Side-chain substitutions in a minibinder against a Propionibacterium S-layer homology domain

The site on this S-layer homology domain-containing protein from Propionibacterium posed a mixed chemical problem. Its helices and loops placed nonpolar side chains beside charged ones, so a binder had to cover the former without burying the latter unpaired. All structures and binding outcomes described here were predicted, with no affinity measurements behind them.

Target sequence: MTSAGLKEKGITTGWPDGTFRPVTPVAREAMAAFLYRQAGSPDVTLPKDPSFTDVPADNMFYKEIEWMQQKGIAGGWDDGTYRPLNDTNRDAMAAFIHRAVNQGIITLK

Starting 82-residue binder: PVDYDNLSPAQRARLVDAADDVLERYPEDEDESEERLTARLAMRHGRNLLEEGDDENLPFAINLLAYAADRLGVQTIWDAAQ

A model of the two together, with the target as the first chain:
């Protein structure tokens, strides 16, 4: 398969900044779900109103994303968005992993 | 090409072995940067998830490995999944 063929299928081998990544990226909403499950699927006190303008209460991952905000793992952008369908970029991966370790969600053992 | 969404048990085992080799070559170092530490922890956690074998965690595990491979400069681990 040529590199042109990979682009036609929408499959990329790079991070959002164009660096190499041979795997299907994970959307930010899916990362929230993965981390939430790694944490043991804890009870979440949901707010009266959504924390992010682009994540309404009927979003499939609403609980997981609100949990991320409450735990300080993900804070979104200054414009009040979480951007749930964006690919998880390198900086977000670094922040999420670091904070998950700090809270015992990802263990060294 | 490898379908990282549907790795066979053999492909997973070879990736786990490759990740373990990387972790042996890049052991904990008290002077390491936060970036190196984060990458090593990502590699370790991703390989643990692959070894556990829960298909639900596969995309997470593989993306942890991809992050770690990029940061540590060890993209040859993907040869193990061939």
């Amino acid at each position: 398969m040529t590199s042109a063929g990979l682009k036609e299928k929408g499959i990329t081998t790079g991070w959002p900044d164009g660096t190499f990544r041979p795997v299907t990226p994970v959307a930010r909403e899916a990362m929230a779900a993965f981390l939430y499950r790694q944490a043991g699927s804890p009870d979440v006190t949901l707010p009266k109103d959504p924390s992010f303008t682009d994540v309404p209460a009927d979003n499939m991952f609403y609980k997981e994303i609100e949990w991320m905000q409450q735990k300080g793992i993900a804070g979104g952008w200054d414009d009040g968005t979480y951007r749930p369908l964006n690919d998880t970029n390198r900086d977000a991966m670094a922040a999420f992993i670091h904070r998950a370790v700090n809270q015992g969600i990802i263990t060294l053992k | 090409p490898v379908d990282y969404d549907n790795l066979s048990p053999a492909q997973r085992a070879r990736l786990v072995d490759a990740a373990d080799d990387v972790l042996e070559r890049y052991p904990e170092d008290e002077d390491e940067s936060e970036e190196r530490l984060t990458a090593r922890l990502a590699m370790r956690h991703g390989r643990n998830l692959l070894e556990e074998g829960d298909d639900e965690n596969l995309p997470f595990a593989i993306n942890l490995l991809a992050y770690a491979a990029d940061r540590l400069g060890v993209q040859t681990i993907w040869d193990a999944a061939q």

Each mutant was compared with its parent, the best design at that point. Substituted residues belong to the binder, and their contact partners to the target.

Glu56→Arg/Phe60→Ser replaced a glutamate salt-bridged to target Arg37 and a ring lying against Met31, Phe34, Leu35 and Gln38. The mutant was predicted to bind far worse. No reliable complex emerged, plausibly because of charge repulsion and lost nonpolar burial.

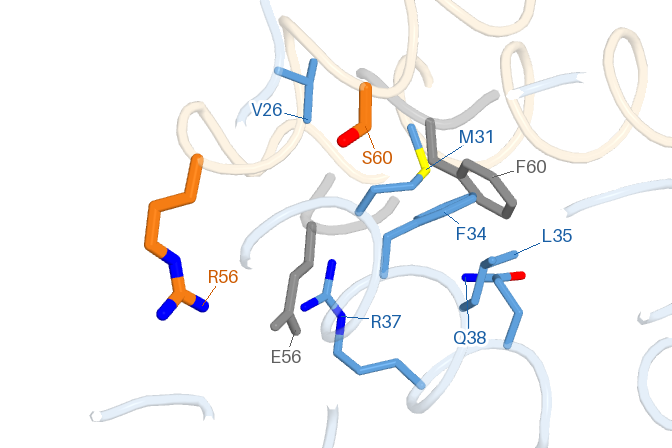
Glu56→Arg/Phe60→Ser is shown with old side chains gray, new ones orange and target residues, including Phe34 and Arg37, blue. In every panel, a dashed line is a polar contact in that particular model; the text goes by what most predictions agree on, which may be fewer bonds.

Tyr4→Arg/Ala66→Lys altered a loop tyrosine resting on target Val23 and a helix 3 alanine that grazed it. The pair was predicted to be severely damaging. The binder could not be placed confidently, perhaps because positive charges suited this nonpolar spot poorly.

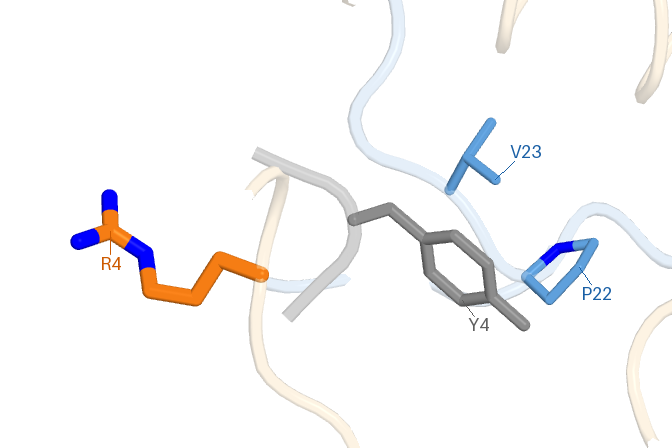
Tyr4→Arg is overlaid on the parent's pose beside target Pro22 and Val23.

Phe60→Asn/Ala66→Trp changed the ring on the target's Met31/Phe34 patch and the alanine near Val23. The modelled interface deteriorated sharply. In a shifted pose, Asn60 met Phe34 and Met93, while Trp66 reached Gly10, Thr13, Trp15 and Arg90. The new bulk may have displaced a binder already deprived of an anchor.

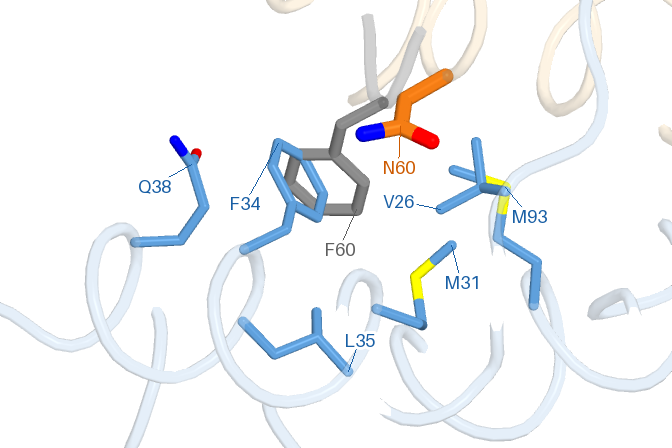
Phe60→Asn is shown among target Met31, Phe34 and Met93.

In Tyr67→Lys/Arg71→Lys, the tyrosine had covered target Met93, Ala94 and Ile97, and the arginine had sat near the like-charged Arg90. This mutant was far inferior by the score. It lacked a dependable pose, probably because it put charge on a nonpolar surface without relieving the existing repulsion.

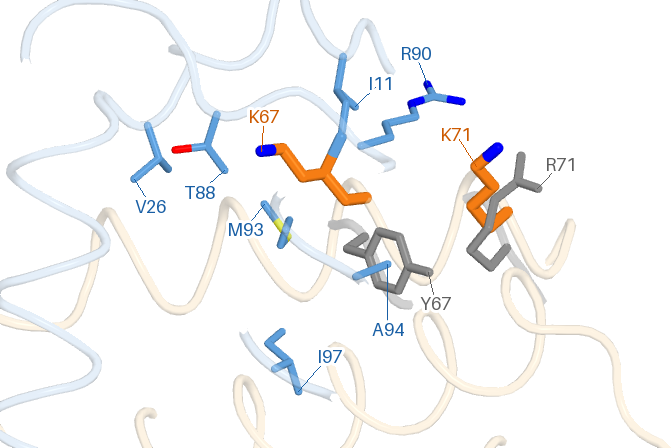
Tyr67→Lys/Arg71→Lys appears with target Arg90, Met93 and Ile97.

Asn63→Ser/Tyr67→Ala shortened the same tyrosine and an asparagine that hydrogen-bonded to the target's Thr24 backbone and touched Val26. Predicted binding was worse. The binder moved, Ser63 lost the hydrogen bond and Ala67 retained only Met93, suggesting that the smaller side chains lacked reach.

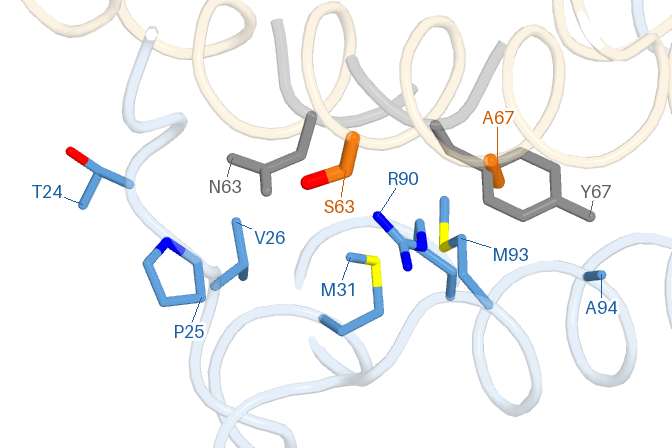
Asn63→Ser/Tyr67→Ala is drawn with target Thr24, Val26 and Met93.

Phe60→Asn/Ala66→His again changed the residues facing target Phe34 and Val23. The modelled interface deteriorated greatly. No trustworthy pose remained, and loss of the Phe60 ring was a likely contributor, although it was not tested alone.

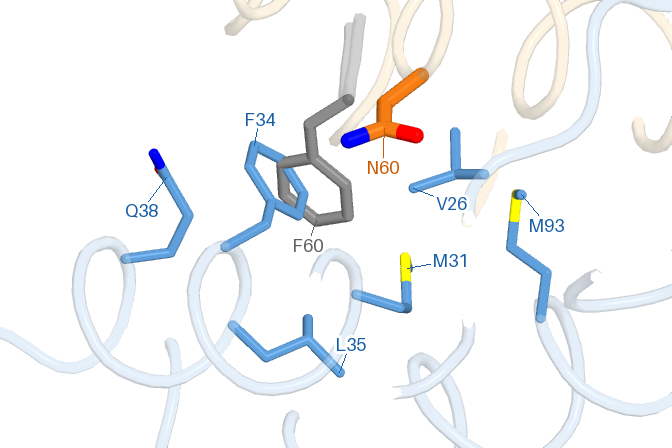
Phe60→Asn is shown near target Val26, Met31 and Phe34.

Leu41→Asp/Asn57→Glu replaced a helix 2 leucine against target Leu108 and an asparagine that skimmed Phe34 and Gln38. The result was inferior by the score. As the pose shifted, Asp41 hydrogen-bonded to His98 and Glu57 paired with Arg37, but binder Glu56 lost its own bridge to that arginine. The new polar contacts may not have repaid the cost of desolvating the carboxylates.

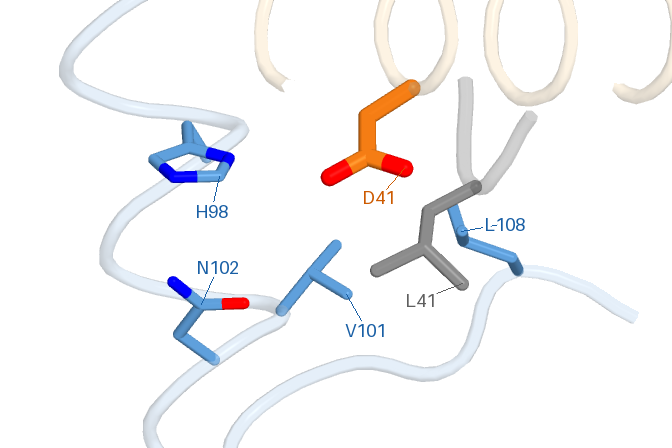
Leu41→Asp appears beside target His98, Val101 and Leu108.

Glu56→Gly/Asp70→Gln changed the acids paired with target Arg37 and Arg90, respectively. The mutant was predicted to bind much worse. The binder shifted, leaving Gly56 without a steady partner and Gln70 only brushing Asp17 and Arg90. The salt bridges had probably helped to position helix 3.

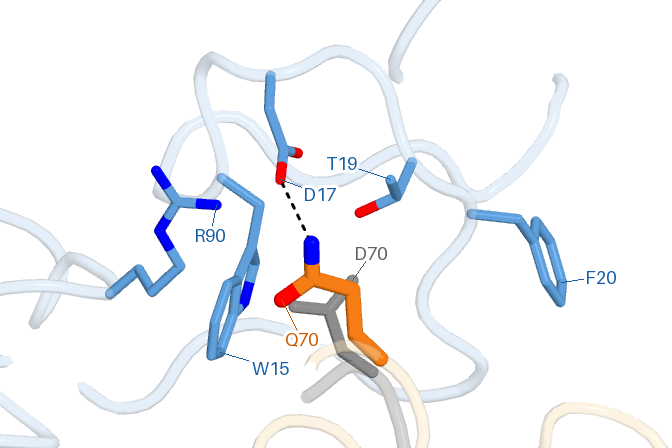
Asp70→Gln is shown with target Trp15, Asp17 and Arg90.

Leu41→Val/Tyr67→Met exchanged the leucine on target Leu108 and the tyrosine on Met93, Ala94 and Ile97. The modelled interface improved, and this mutant became the parent. In an adjusted pose, both positions kept their partners, while Val41 added Val101 and Met67 added Arg90. A compact valine and a flexible methionine may together have let the helices settle more snugly.

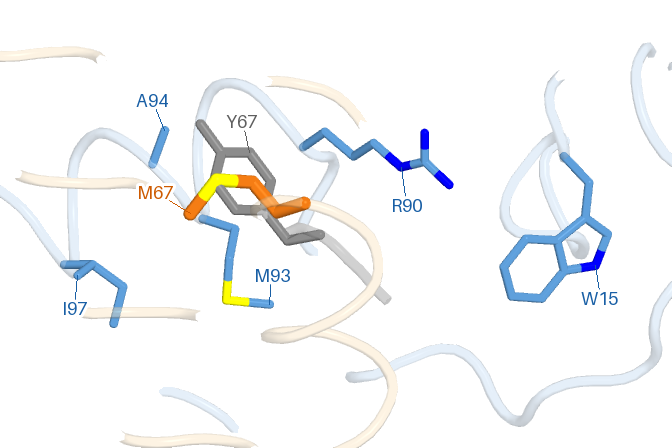
Tyr67→Met is drawn against target Arg90, Met93, Ala94 and Ile97.

In Tyr4→Phe/His45→Tyr, the original tyrosine had lightly touched target Pro22, while the histidine had hydrogen-bonded to Gln38 and contacted Ile106. The combination was predicted to be highly damaging. No confident placement was found; the larger ring at position 45 may have been unable to reproduce the histidine's fit.

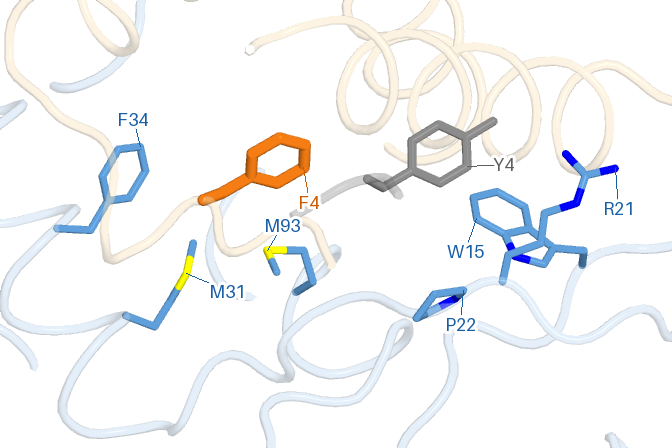
Tyr4→Phe is overlaid on the parent's pose with target Trp15, Arg21 and Pro22.

Arg44→Gln/Gln75→Glu altered an arginine on target Leu108 and a helix 4 glutamine with no stable partner. The substitutions were predicted to be tolerated, with essentially no change, and were not carried forward. Gln44 kept the Leu108 contact and Glu75 reached Pro16, apparently to little effect.

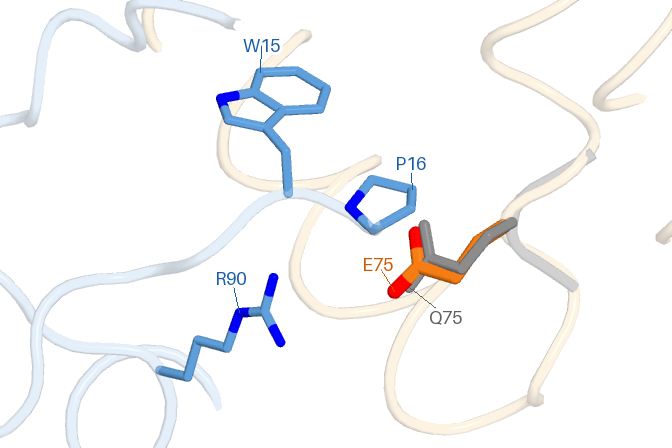
Gln75→Glu appears near target Trp15 and Pro16.

Pro1→Gly/Asn48→Met changed the N-terminal residue and a helix 2 position, neither in steady contact with the target. The mutant was superior by the score and became the parent. Neither new residue engaged the target steadily, so the contacts did not explain the gain.

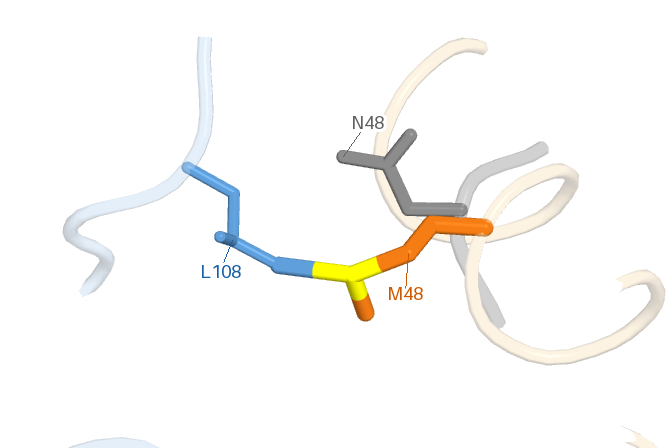
Asn48→Met is shown with target Leu108.

Arg44→Gln/Asn57→Glu replaced an arginine now lying against target Lys109 and an asparagine now hydrogen-bonded to Arg37. Predicted binding was far worse. Gln44 touched Leu108, and Glu57 bridged to Arg37 while binder Glu56 lost that pairing. As in the earlier Glu57 mutant, the adjacent acids seemed to compete for one arginine.

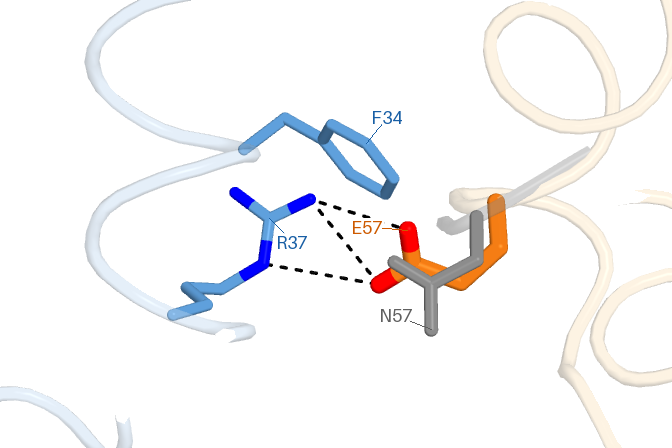
Asn57→Glu is drawn beside target Phe34 and Arg37.

Asp5→Leu/Phe60→Met exchanged an aspartate hydrogen-bonded to target Thr24 and the ring now seated on Val26, Ala30, Met31 and Phe34. The modelled interface deteriorated markedly. Leu5 only grazed Glu8 and Thr24, Met60 lost Ala30, and the shifted binder gave up its polar links to Arg37. The missing hydrogen bond, the missing ring or both could have been responsible.

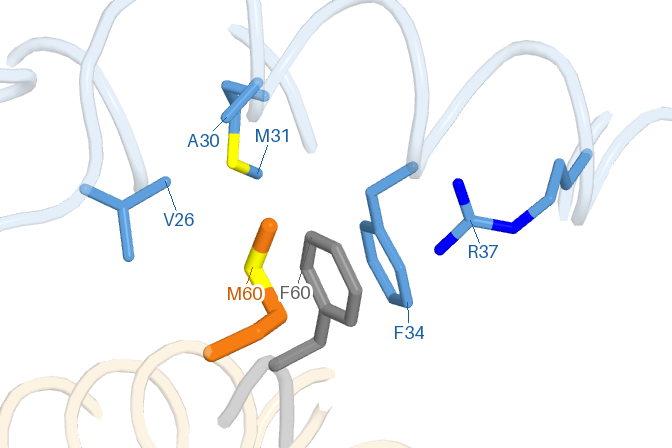
Phe60→Met appears among target Val26, Ala30, Met31 and Phe34.

In Glu34→Lys/Asp70→Asn, the glutamate had rested against target His98 and the aspartate had paired with Arg90. By the score, this mutant was greatly inferior. It gave no reliable pose, possibly because the binder's charge no longer complemented that target helix.

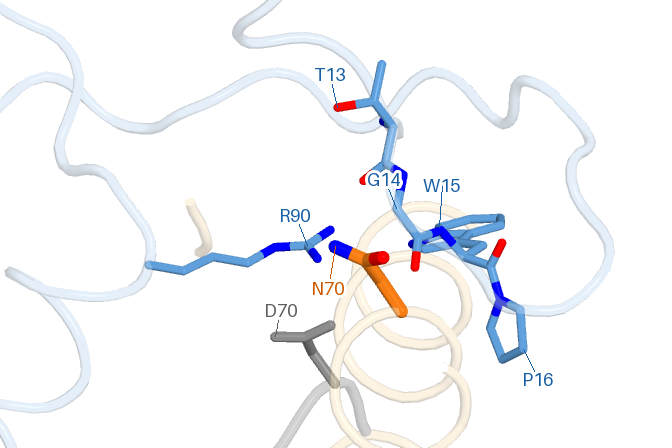
Asp70→Asn is overlaid on the parent's pose near target Trp15 and Arg90.

Tyr4→His/Leu64→Phe changed a tyrosine that skimmed target Arg21, Pro22 and Val23, and a leucine set against Phe34, Met93 and Ile97. The pair was predicted to be advantageous and was carried forward. His4 had no steady partner, whereas Phe64 kept the leucine's contacts and added Met31 and Ile106. Fuller occupation of this hydrophobic hollow was the likely reason, although neither substitution was isolated.

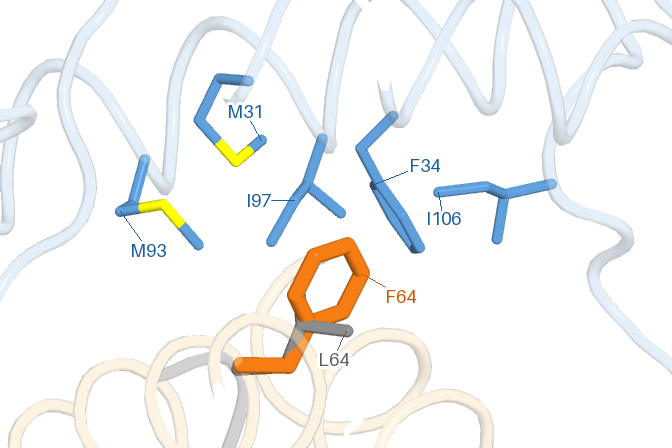
Leu64→Phe is shown amid target Met31, Phe34, Met93, Ile97 and Ile106.

Phe60→Leu/Asn63→Gln altered the ring on the target's Met31/Phe34 patch and the asparagine bonded to the Thr24 backbone. The mutant was predicted to bind far worse. It could not be positioned with confidence, suggesting that similar chemistry did not suffice when shape and length changed.

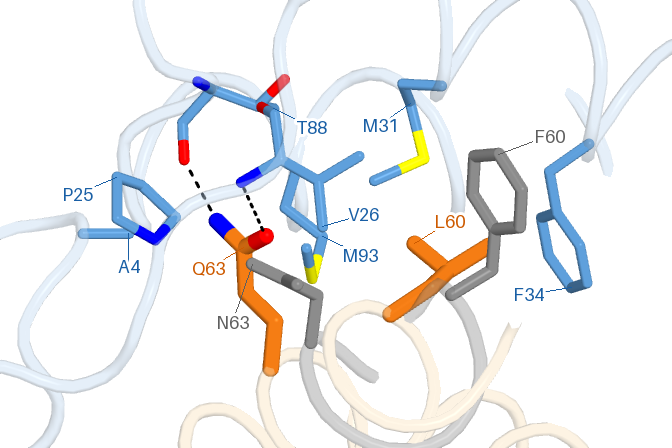
Phe60→Leu/Asn63→Gln appears with target Pro25, Val26, Met31 and Phe34.

The best design overall carried Pro1→Gly/Tyr4→His/Leu41→Val/Asn48→Met/Leu64→Phe/Tyr67→Met. It was far superior to the start by the score, and its interface was predicted with confidence.

Final sequence: GVDHDNLSPAQRARLVDAADDVLERYPEDEDESEERLTARVAMRHGRMLLEEGDDENLPFAINFLAMAADRLGVQTIWDAAQ

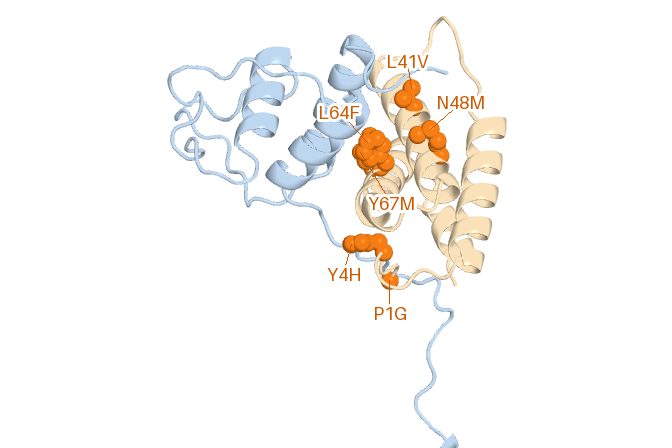
The final complex is shown with the target pale blue, the binder pale orange and side chains differing from the start as orange spheres.

Taken together, the predictions favored a hydrophobic core on binder helix 3: Phe60 on target Val26, Met31 and Phe34, Phe64 between Phe34, Met93 and Ile97, and Met67 along Arg90, Met93 and Ala94. Helix 2 extended it with a small nonpolar residue, Val41, against target Val101 and Leu108. Around this core, binder Asn63, His45 and Glu34 hydrogen-bonded to the target's Thr24 backbone, Gln38 and His98, respectively, and a neutral Asn57 bonded to target Arg37. The predictions also favored keeping the acids at binder positions 56 and 70, although their salt bridges were not among the final contacts.

Because substitutions came in pairs, preferences at single positions remained inferences. With that limit, the predictions argued against replacing binder Phe60, resizing Asn63, adding charge at positions 41, 66 or 67, and placing a second acid at position 57 beside Glu56.